Engineer: The target is the 3-hydroxyacyl-[acyl-carrier-protein] dehydratase FabZ: MDIREIQAALPHRYPMLLVDRVLEVSDDHIVAIKNVTINEPFFNGHFPHYPVMPGVLIMEALAQTAGVLELSKEENKGKLVFYAGMDKVKFKKQVVPGDQLVMTATFIKRRGTIAVVEARAEVDGKLAASGTLTFACGQ

The starting minibinder, our first baseline, is: GSAMERFFANPAFKERFFQVAAIIERENPGKVTYDDLMGPGMQGKLSPQDRADFQRFYDDYLRRNPQ

Predicted complex (target, then binder):
Amino acid sequence: MDIREIQAALPHRYPMLLVDRVLEVSDDHIVAIKNVTINEPFFNGHFPHYPVMPGVLIMEALAQTAGVLELSKEENKGKLVFYAGMDKVKFKKQVVPGDQLVMTATFIKRRGTIAVVEARAEVDGKLAASGTLTFACGQ
Amino acid sequence: GSAMERFFANPAFKERFFQVAAIIERENPGKVTYDDLMGPGMQGKLSPQDRADFQRFYDDYLRRNPQ
Repeated sequence: MDIREIQAALPHRYPMLLVDRVLEVSDDHIVAIKNVTINEPFFNGHFPHYPVMPGVLIMEALAQTAGVLELSKEENKGKLVFYAGMDKVKFKKQVVPGDQLVMTATFIKRRGTIAVVEARAEVDGKLAASGTLTFACGQ
Repeated sequence: GSAMERFFANPAFKERFFQVAAIIERENPGKVTYDDLMGPGMQGKLSPQDRADFQRFYDDYLRRNPQ
């Protein structure tokens, strides 16, 4: 799934769209990437002496990865995704210019408009961040 | 402007950033620090100005968006 297909599923745009390509997708599982470059808008000011991706944006990227799967489903197209929760959040390593985030989201429960997702972001096969995400899809 | 003013210059980005930050902080009490929100492993490396500016912007968001 290329960026044009991602943009058809997600409403997010520059500078908040944080998913570059989907590598794998099934009914309950998605693997996507974000290339983290020196030219990311969030490095303007964060930080001139030490560019580092904010933890908030790593978690946002994971949420968008899960959102691609849910919002690509016919019944959910055009809906908003609300982040009802982000539990068990862990940060293990910094993400810096030159890194590629490999983001994995696995849906473990769906109940009505609510979905529970386990998500991980890895760099070079090592965990950078993880968490349990709860979504609500609605208008 | 300061580093944090440049980082948060786009109002839509700023609002979304703090929306997600508030969810993370609320859902993970005592487990996630301000420094984690800005950059994992940045504890003690943030300038006093950057930390104060971040805190000011975040407190303003929280005041405008009570629980």

What does the site look like?

Analyst: Binder helix 2 lies along a largely hydrophobic surface that includes FabZ V56, L57, M59 and M86. Helix 1 meets target F42 and N44 through P48, helix 3 hydrogen-bonds to the backbone of target G55 and V56, and the following loop reaches target F47, Y50 and Q94. All structures here are computed, and every verdict on binding is a prediction rather than a measurement.

Engineer: In helix 2, I24 rests against target M59, M86 and V89. What does I24T do?

Analyst: It brings a large predicted loss. T24 only grazes M86, probably because threonine is too small and polar for this patch.

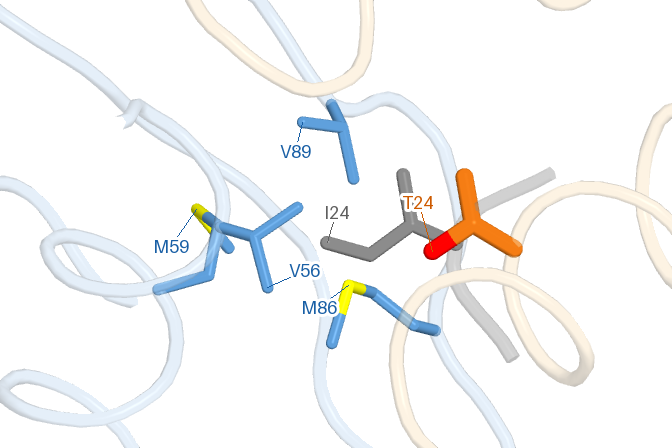
I24T is shown with target V56, M59, M86 and V89, with the old side chain gray, the new one orange and target residues blue. Only one of the repeated predictions is pictured each time, with dashes for its possible hydrogen bonds; some don't hold up in repeat predictions, and the text doesn't count them.

Engineer: And M38K/G39A? M38 in helix 3 touches target F47 and hydrogen-bonds through its backbone to H46, while G39 skims target H46 and V52 through G55.

Analyst: The calculation disfavors it. K38 keeps that bond and adds one to target G55 but leaves F47, while A39 meets F47 and V52. The charge or the loss of glycine's flexibility could be responsible.

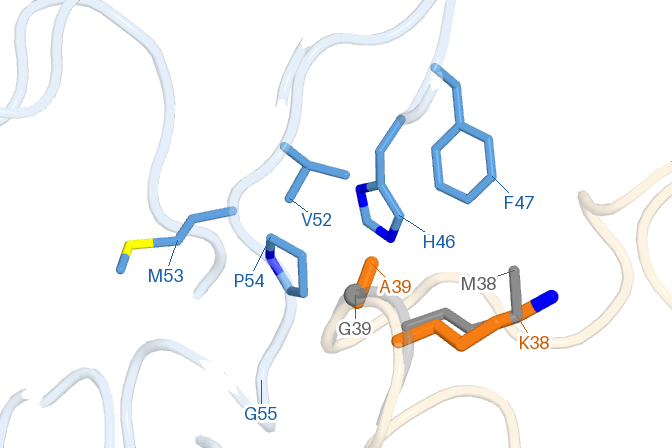
M38K/G39A is shown with target H46, F47 and V52 through G55.

Engineer: F7 in helix 1 contacts target F42, G45, H46 and P54, with a backbone bond to N44, and A21 brushes target V56. How does F7N/A21D fare?

Analyst: It is strongly disfavored. N7 retains only G45, and D21 still brushes V56. Lost ring packing and a charge beside a hydrophobic surface are both plausible causes.

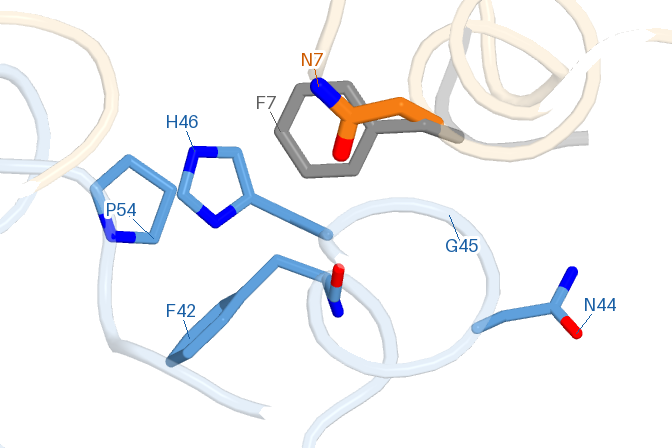
F7N is shown with target F42, N44, G45, H46 and P54.

Engineer: What about M4L/L37M? M4 touches target F47, while L37 lies against target V56 and bonds backbone to backbone with G55 and V56.

Analyst: The prediction is essentially unchanged, so the baseline stays. Both new residues preserve those contacts, suggesting room for similar hydrophobic side chains.

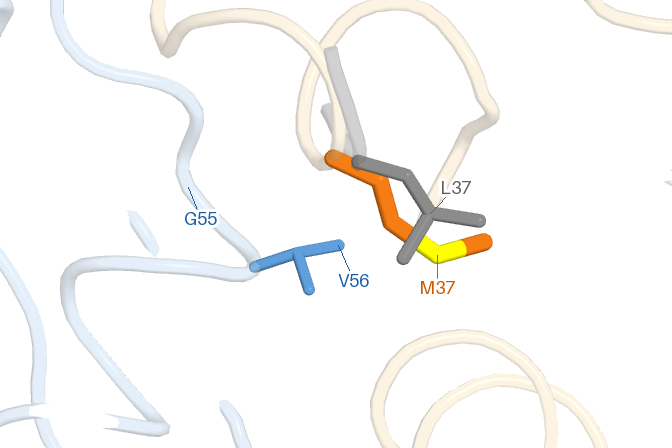
L37M is shown with target G55 and V56.

Engineer: N10L/L37I changes L37 again, along with a loop residue that grazes target P15. What happens?

Analyst: The predicted loss is large. This variant cannot be placed reliably on FabZ, so contacts offer no explanation. Isoleucine's branching near the backbone might disturb helix 3, but N10L could equally be responsible.

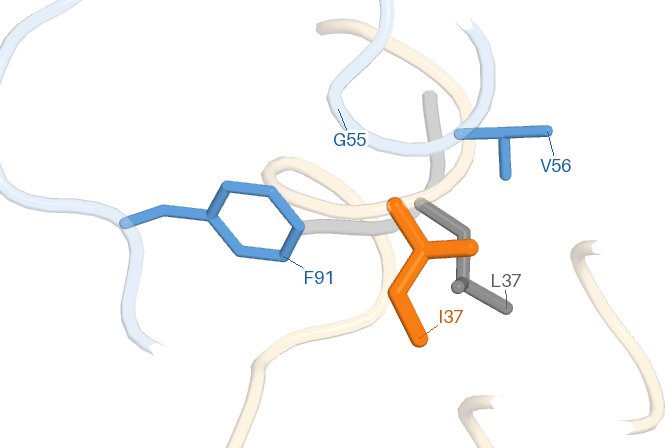
L37I is shown with target G55, V56 and F91.

Engineer: What if F7M alone replaces the ring beside target F42, G45, H46 and P54?

Analyst: It comes out about level and is not adopted. M7 keeps F42, H46, P54 and the backbone bond to N44, so hydrophobic bulk seems sufficient without a ring.

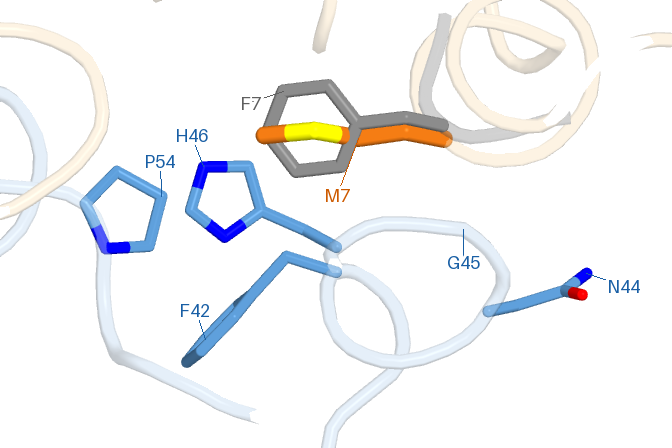
F7M is shown with target F42, N44, G45, H46 and P54.

Engineer: D36 touches target F91 and shares a backbone bond with G55, and M38 engages target H46 and F47. How about D36I/M38F?

Analyst: That is a predicted loss. I36 keeps F91 and F38 leans on target H46 and P54, but both positions lose their backbone hydrogen bonds. Contacts with target V89 also fall away, suggesting a shifted fit.

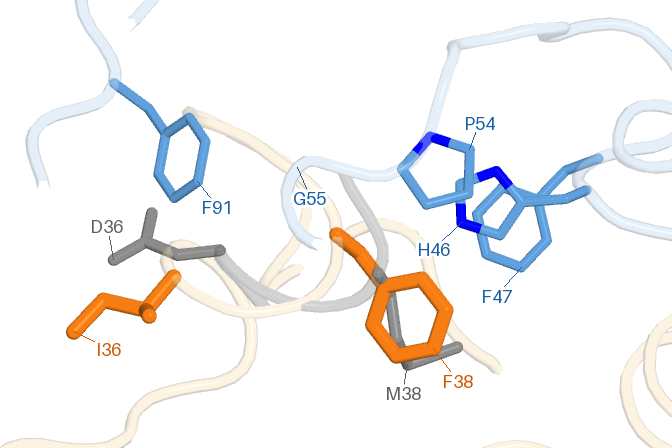
D36I/M38F is shown with target H46, F47, P54, G55 and F91.

Engineer: And M4I/F17S? M4 meets target F47, and F17 in helix 2 covers target P54, V56 and L57.

Analyst: The calculation heavily disfavors it. I4 still meets F47, whereas S17 hardly reaches V56 and L57. Removing the ring is the likelier cause, though no variant isolates it.

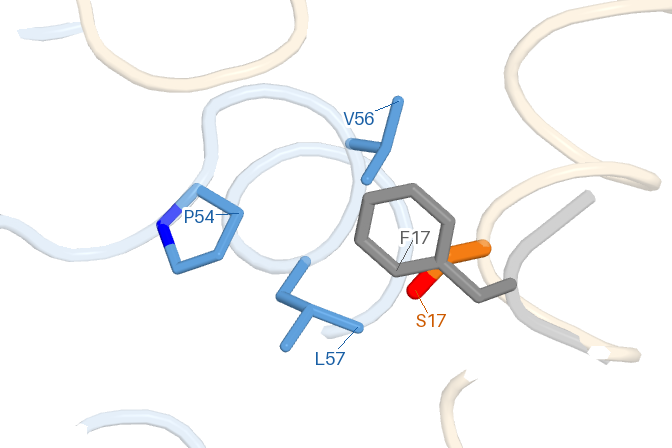
F17S is shown with target P54, V56 and L57.

Engineer: F13 sits against target M16 and L57, and loop residue V32 against target V89. What comes of F13S/V32I?

Analyst: It is disfavored. S13 retains only M16, while I32 adds target F91. The added packing may not repay the missing ring.

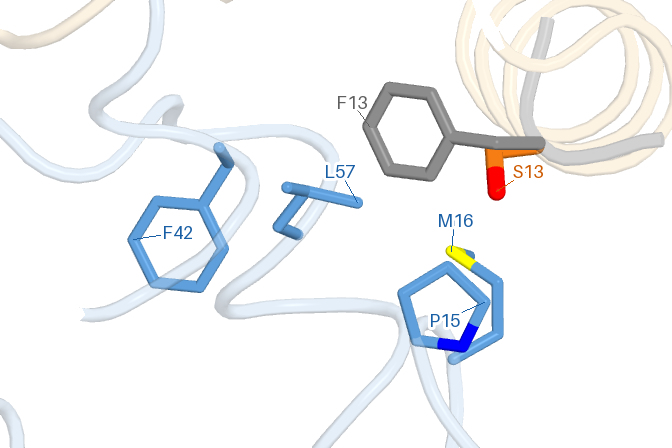
F13S is shown with target P15, M16, F42 and L57.

Engineer: R6 skims target N44, G45 and P48, and V20 in helix 2 contacts target V56 and M86. What does R6E/V20L give?

Analyst: A large predicted loss. E6 has no lasting contact, L20 additionally presses on target E60, and binder M38 loses its bond to target H46. Leucine may crowd the interface, although the charge reversal could also matter.

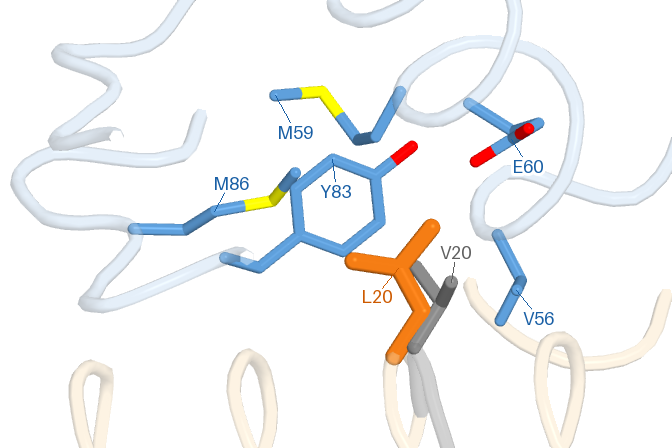
V20L is shown with target V56, M59, E60, Y83 and M86.

Engineer: In the loop after helix 3, M42 contacts target F47, Y50 and V52, and L46 also meets F47. What does M42N/L46N give?

Analyst: A predicted gain, making it the baseline. N42 only brushes target F47, Y50 and Q94, N46 keeps F47, and binder M38 now rests against target H46. With less packing at position 42, the contacts do not readily explain the gain.

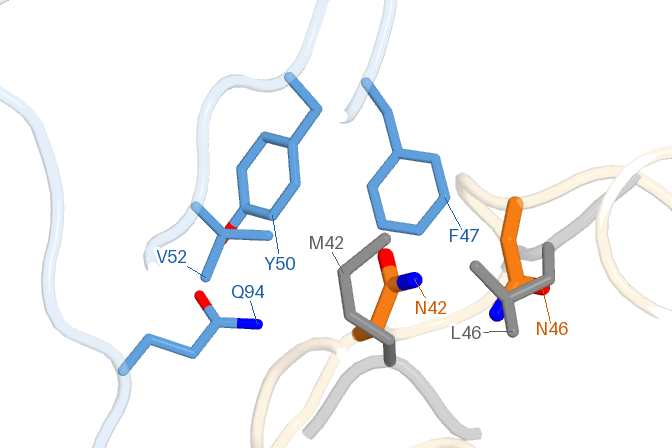
M42N/L46N is shown with target F47, Y50, V52 and Q94.

Engineer: N28 hydrogen-bonds to the backbone of target M86, K88 and V89, and L37 to that of G55 and V56. How does N28Y/L37Y compare?

Analyst: It is strongly disfavored, and no dependable arrangement of the complex emerges. Tyrosine probably cannot reproduce asparagine's compact bonding, and either ring might crowd the site.

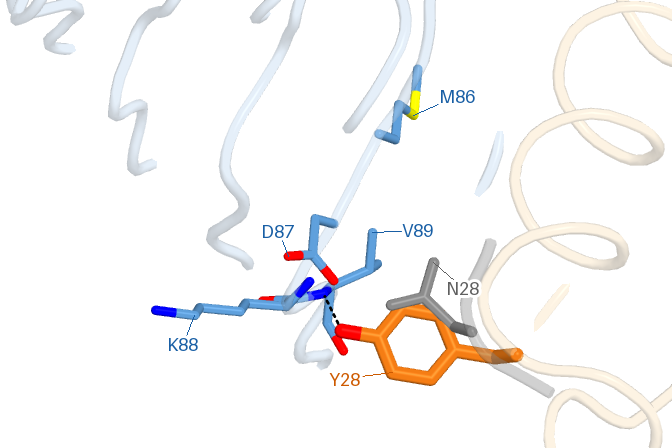
N28Y is shown with target M86, D87, K88 and V89.

Engineer: F13Y adds a hydroxyl to the ring touching target M16 and L57. What is the effect?

Analyst: The calculation shows a large loss. Yet Y13 keeps both contacts, adds target P15, P41 and F42, and hydrogen-bonds to the backbone of P15 and F42. The cause is unclear, though burying the hydroxyl may cost more than those bonds return.

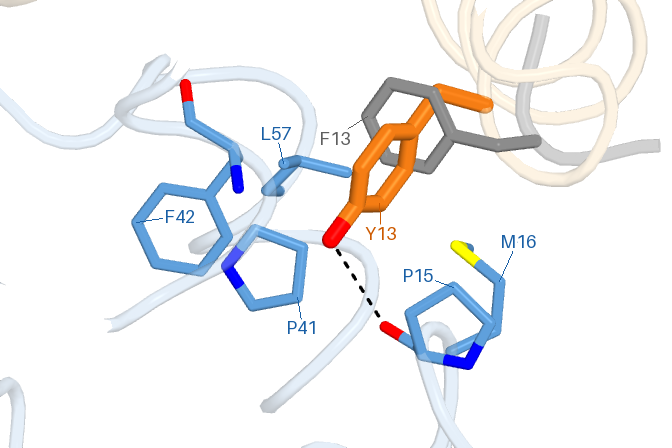
F13Y is shown with target P15, M16, P41, F42 and L57.

Engineer: In this baseline, A3 touches target G45 and P48, and P40 touches target F91. What about A3P/P40L?

Analyst: It is favored, and both substitutions carry forward. P3 keeps alanine's contacts. L40 trades F91 for target F47 and Y50 and bonds through its backbone to Q94, although binder D36 loses its bond to target G55. Leucine covering those aromatic rings is a plausible reason, but P3 may contribute.

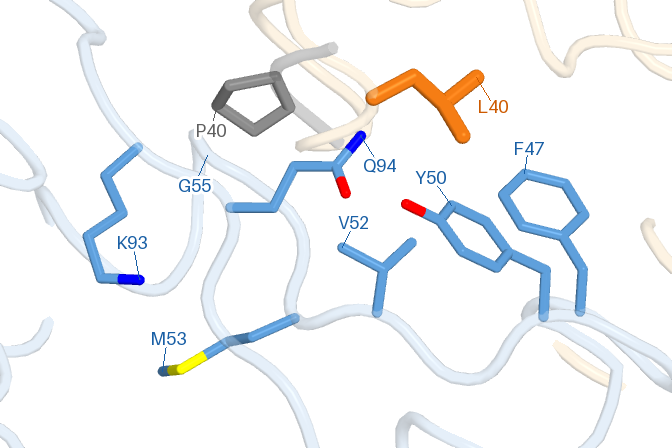
P40L is shown with target residues including F47, Y50, V52 and Q94.

Engineer: N46 now lacks any persistent target contact. How does reverting it with N46L fare?

Analyst: The calculation favors it, and it becomes the baseline. L46 lies against target F47, whose ring likely suits a hydrophobic partner. This hints that the earlier paired gain owes more to M42N, though the loop has since changed.

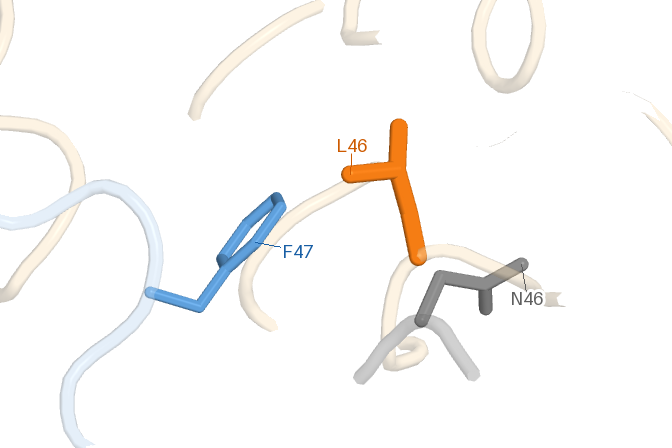
N46L is shown with target F47.

Engineer: E27 ends helix 2 against target G85 and M86, and M38 touches target H46 and bonds to it through the backbone. And E27G/M38N?

Analyst: That is a predicted gain, and both are kept. G27 just skims target M86 and D87, N38 contacts and hydrogen-bonds to H46, and binder I23 reaches target Y83. A small amide may suit the histidine, or glycine may let helix 2 settle differently.

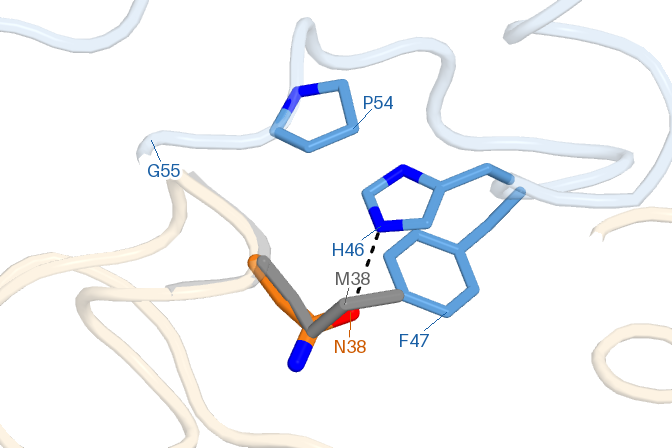
M38N is shown with target H46, F47, P54 and G55.

Engineer: Which design is best overall?

Analyst: The one carrying A3P/E27G/M38N/P40L/M42N, a large predicted gain over the start with a confidently modelled interface: GSPMERFFANPAFKERFFQVAAIIERGNPGKVTYDDLNGLGNQGKLSPQDRADFQRFYDDYLRRNPQ

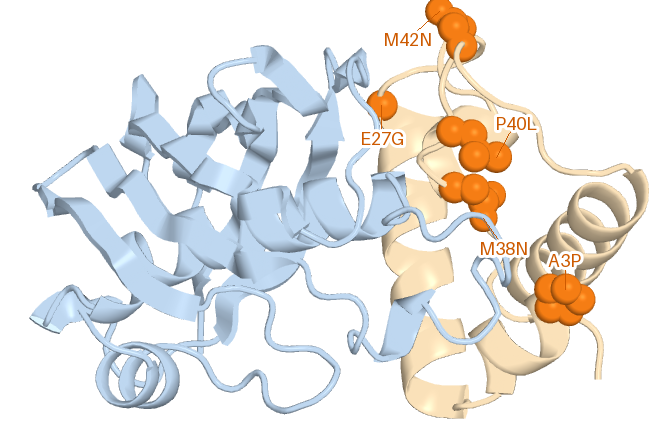
The final complex shows FabZ in pale blue and the binder in pale orange, with side chains that differ from the start as orange spheres.

Engineer: So what does FabZ want from a binder?

Analyst: The predictions favor a closely fitted hydrophobic face on helix 2, with F13, F17, V20 and I24 against target M16, V56, L57, M59 and M86. Single substitutions support F13 and I24 most directly. Binder position 7 accepts phenylalanine or methionine. N28 and the backbone of position 37, as leucine or methionine, supply hydrogen bonds to the target's backbone.

Around target F47, the calculation favors binder L46 and, on evidence from paired substitutions, L40 with polar N38 and N42. It disfavors small polar replacements on the hydrophobic face and a hydroxyl on F13. Variants with extra bulk at position 20, or isoleucine or tyrosine at 37, are also disfavored, though each carries a second substitution.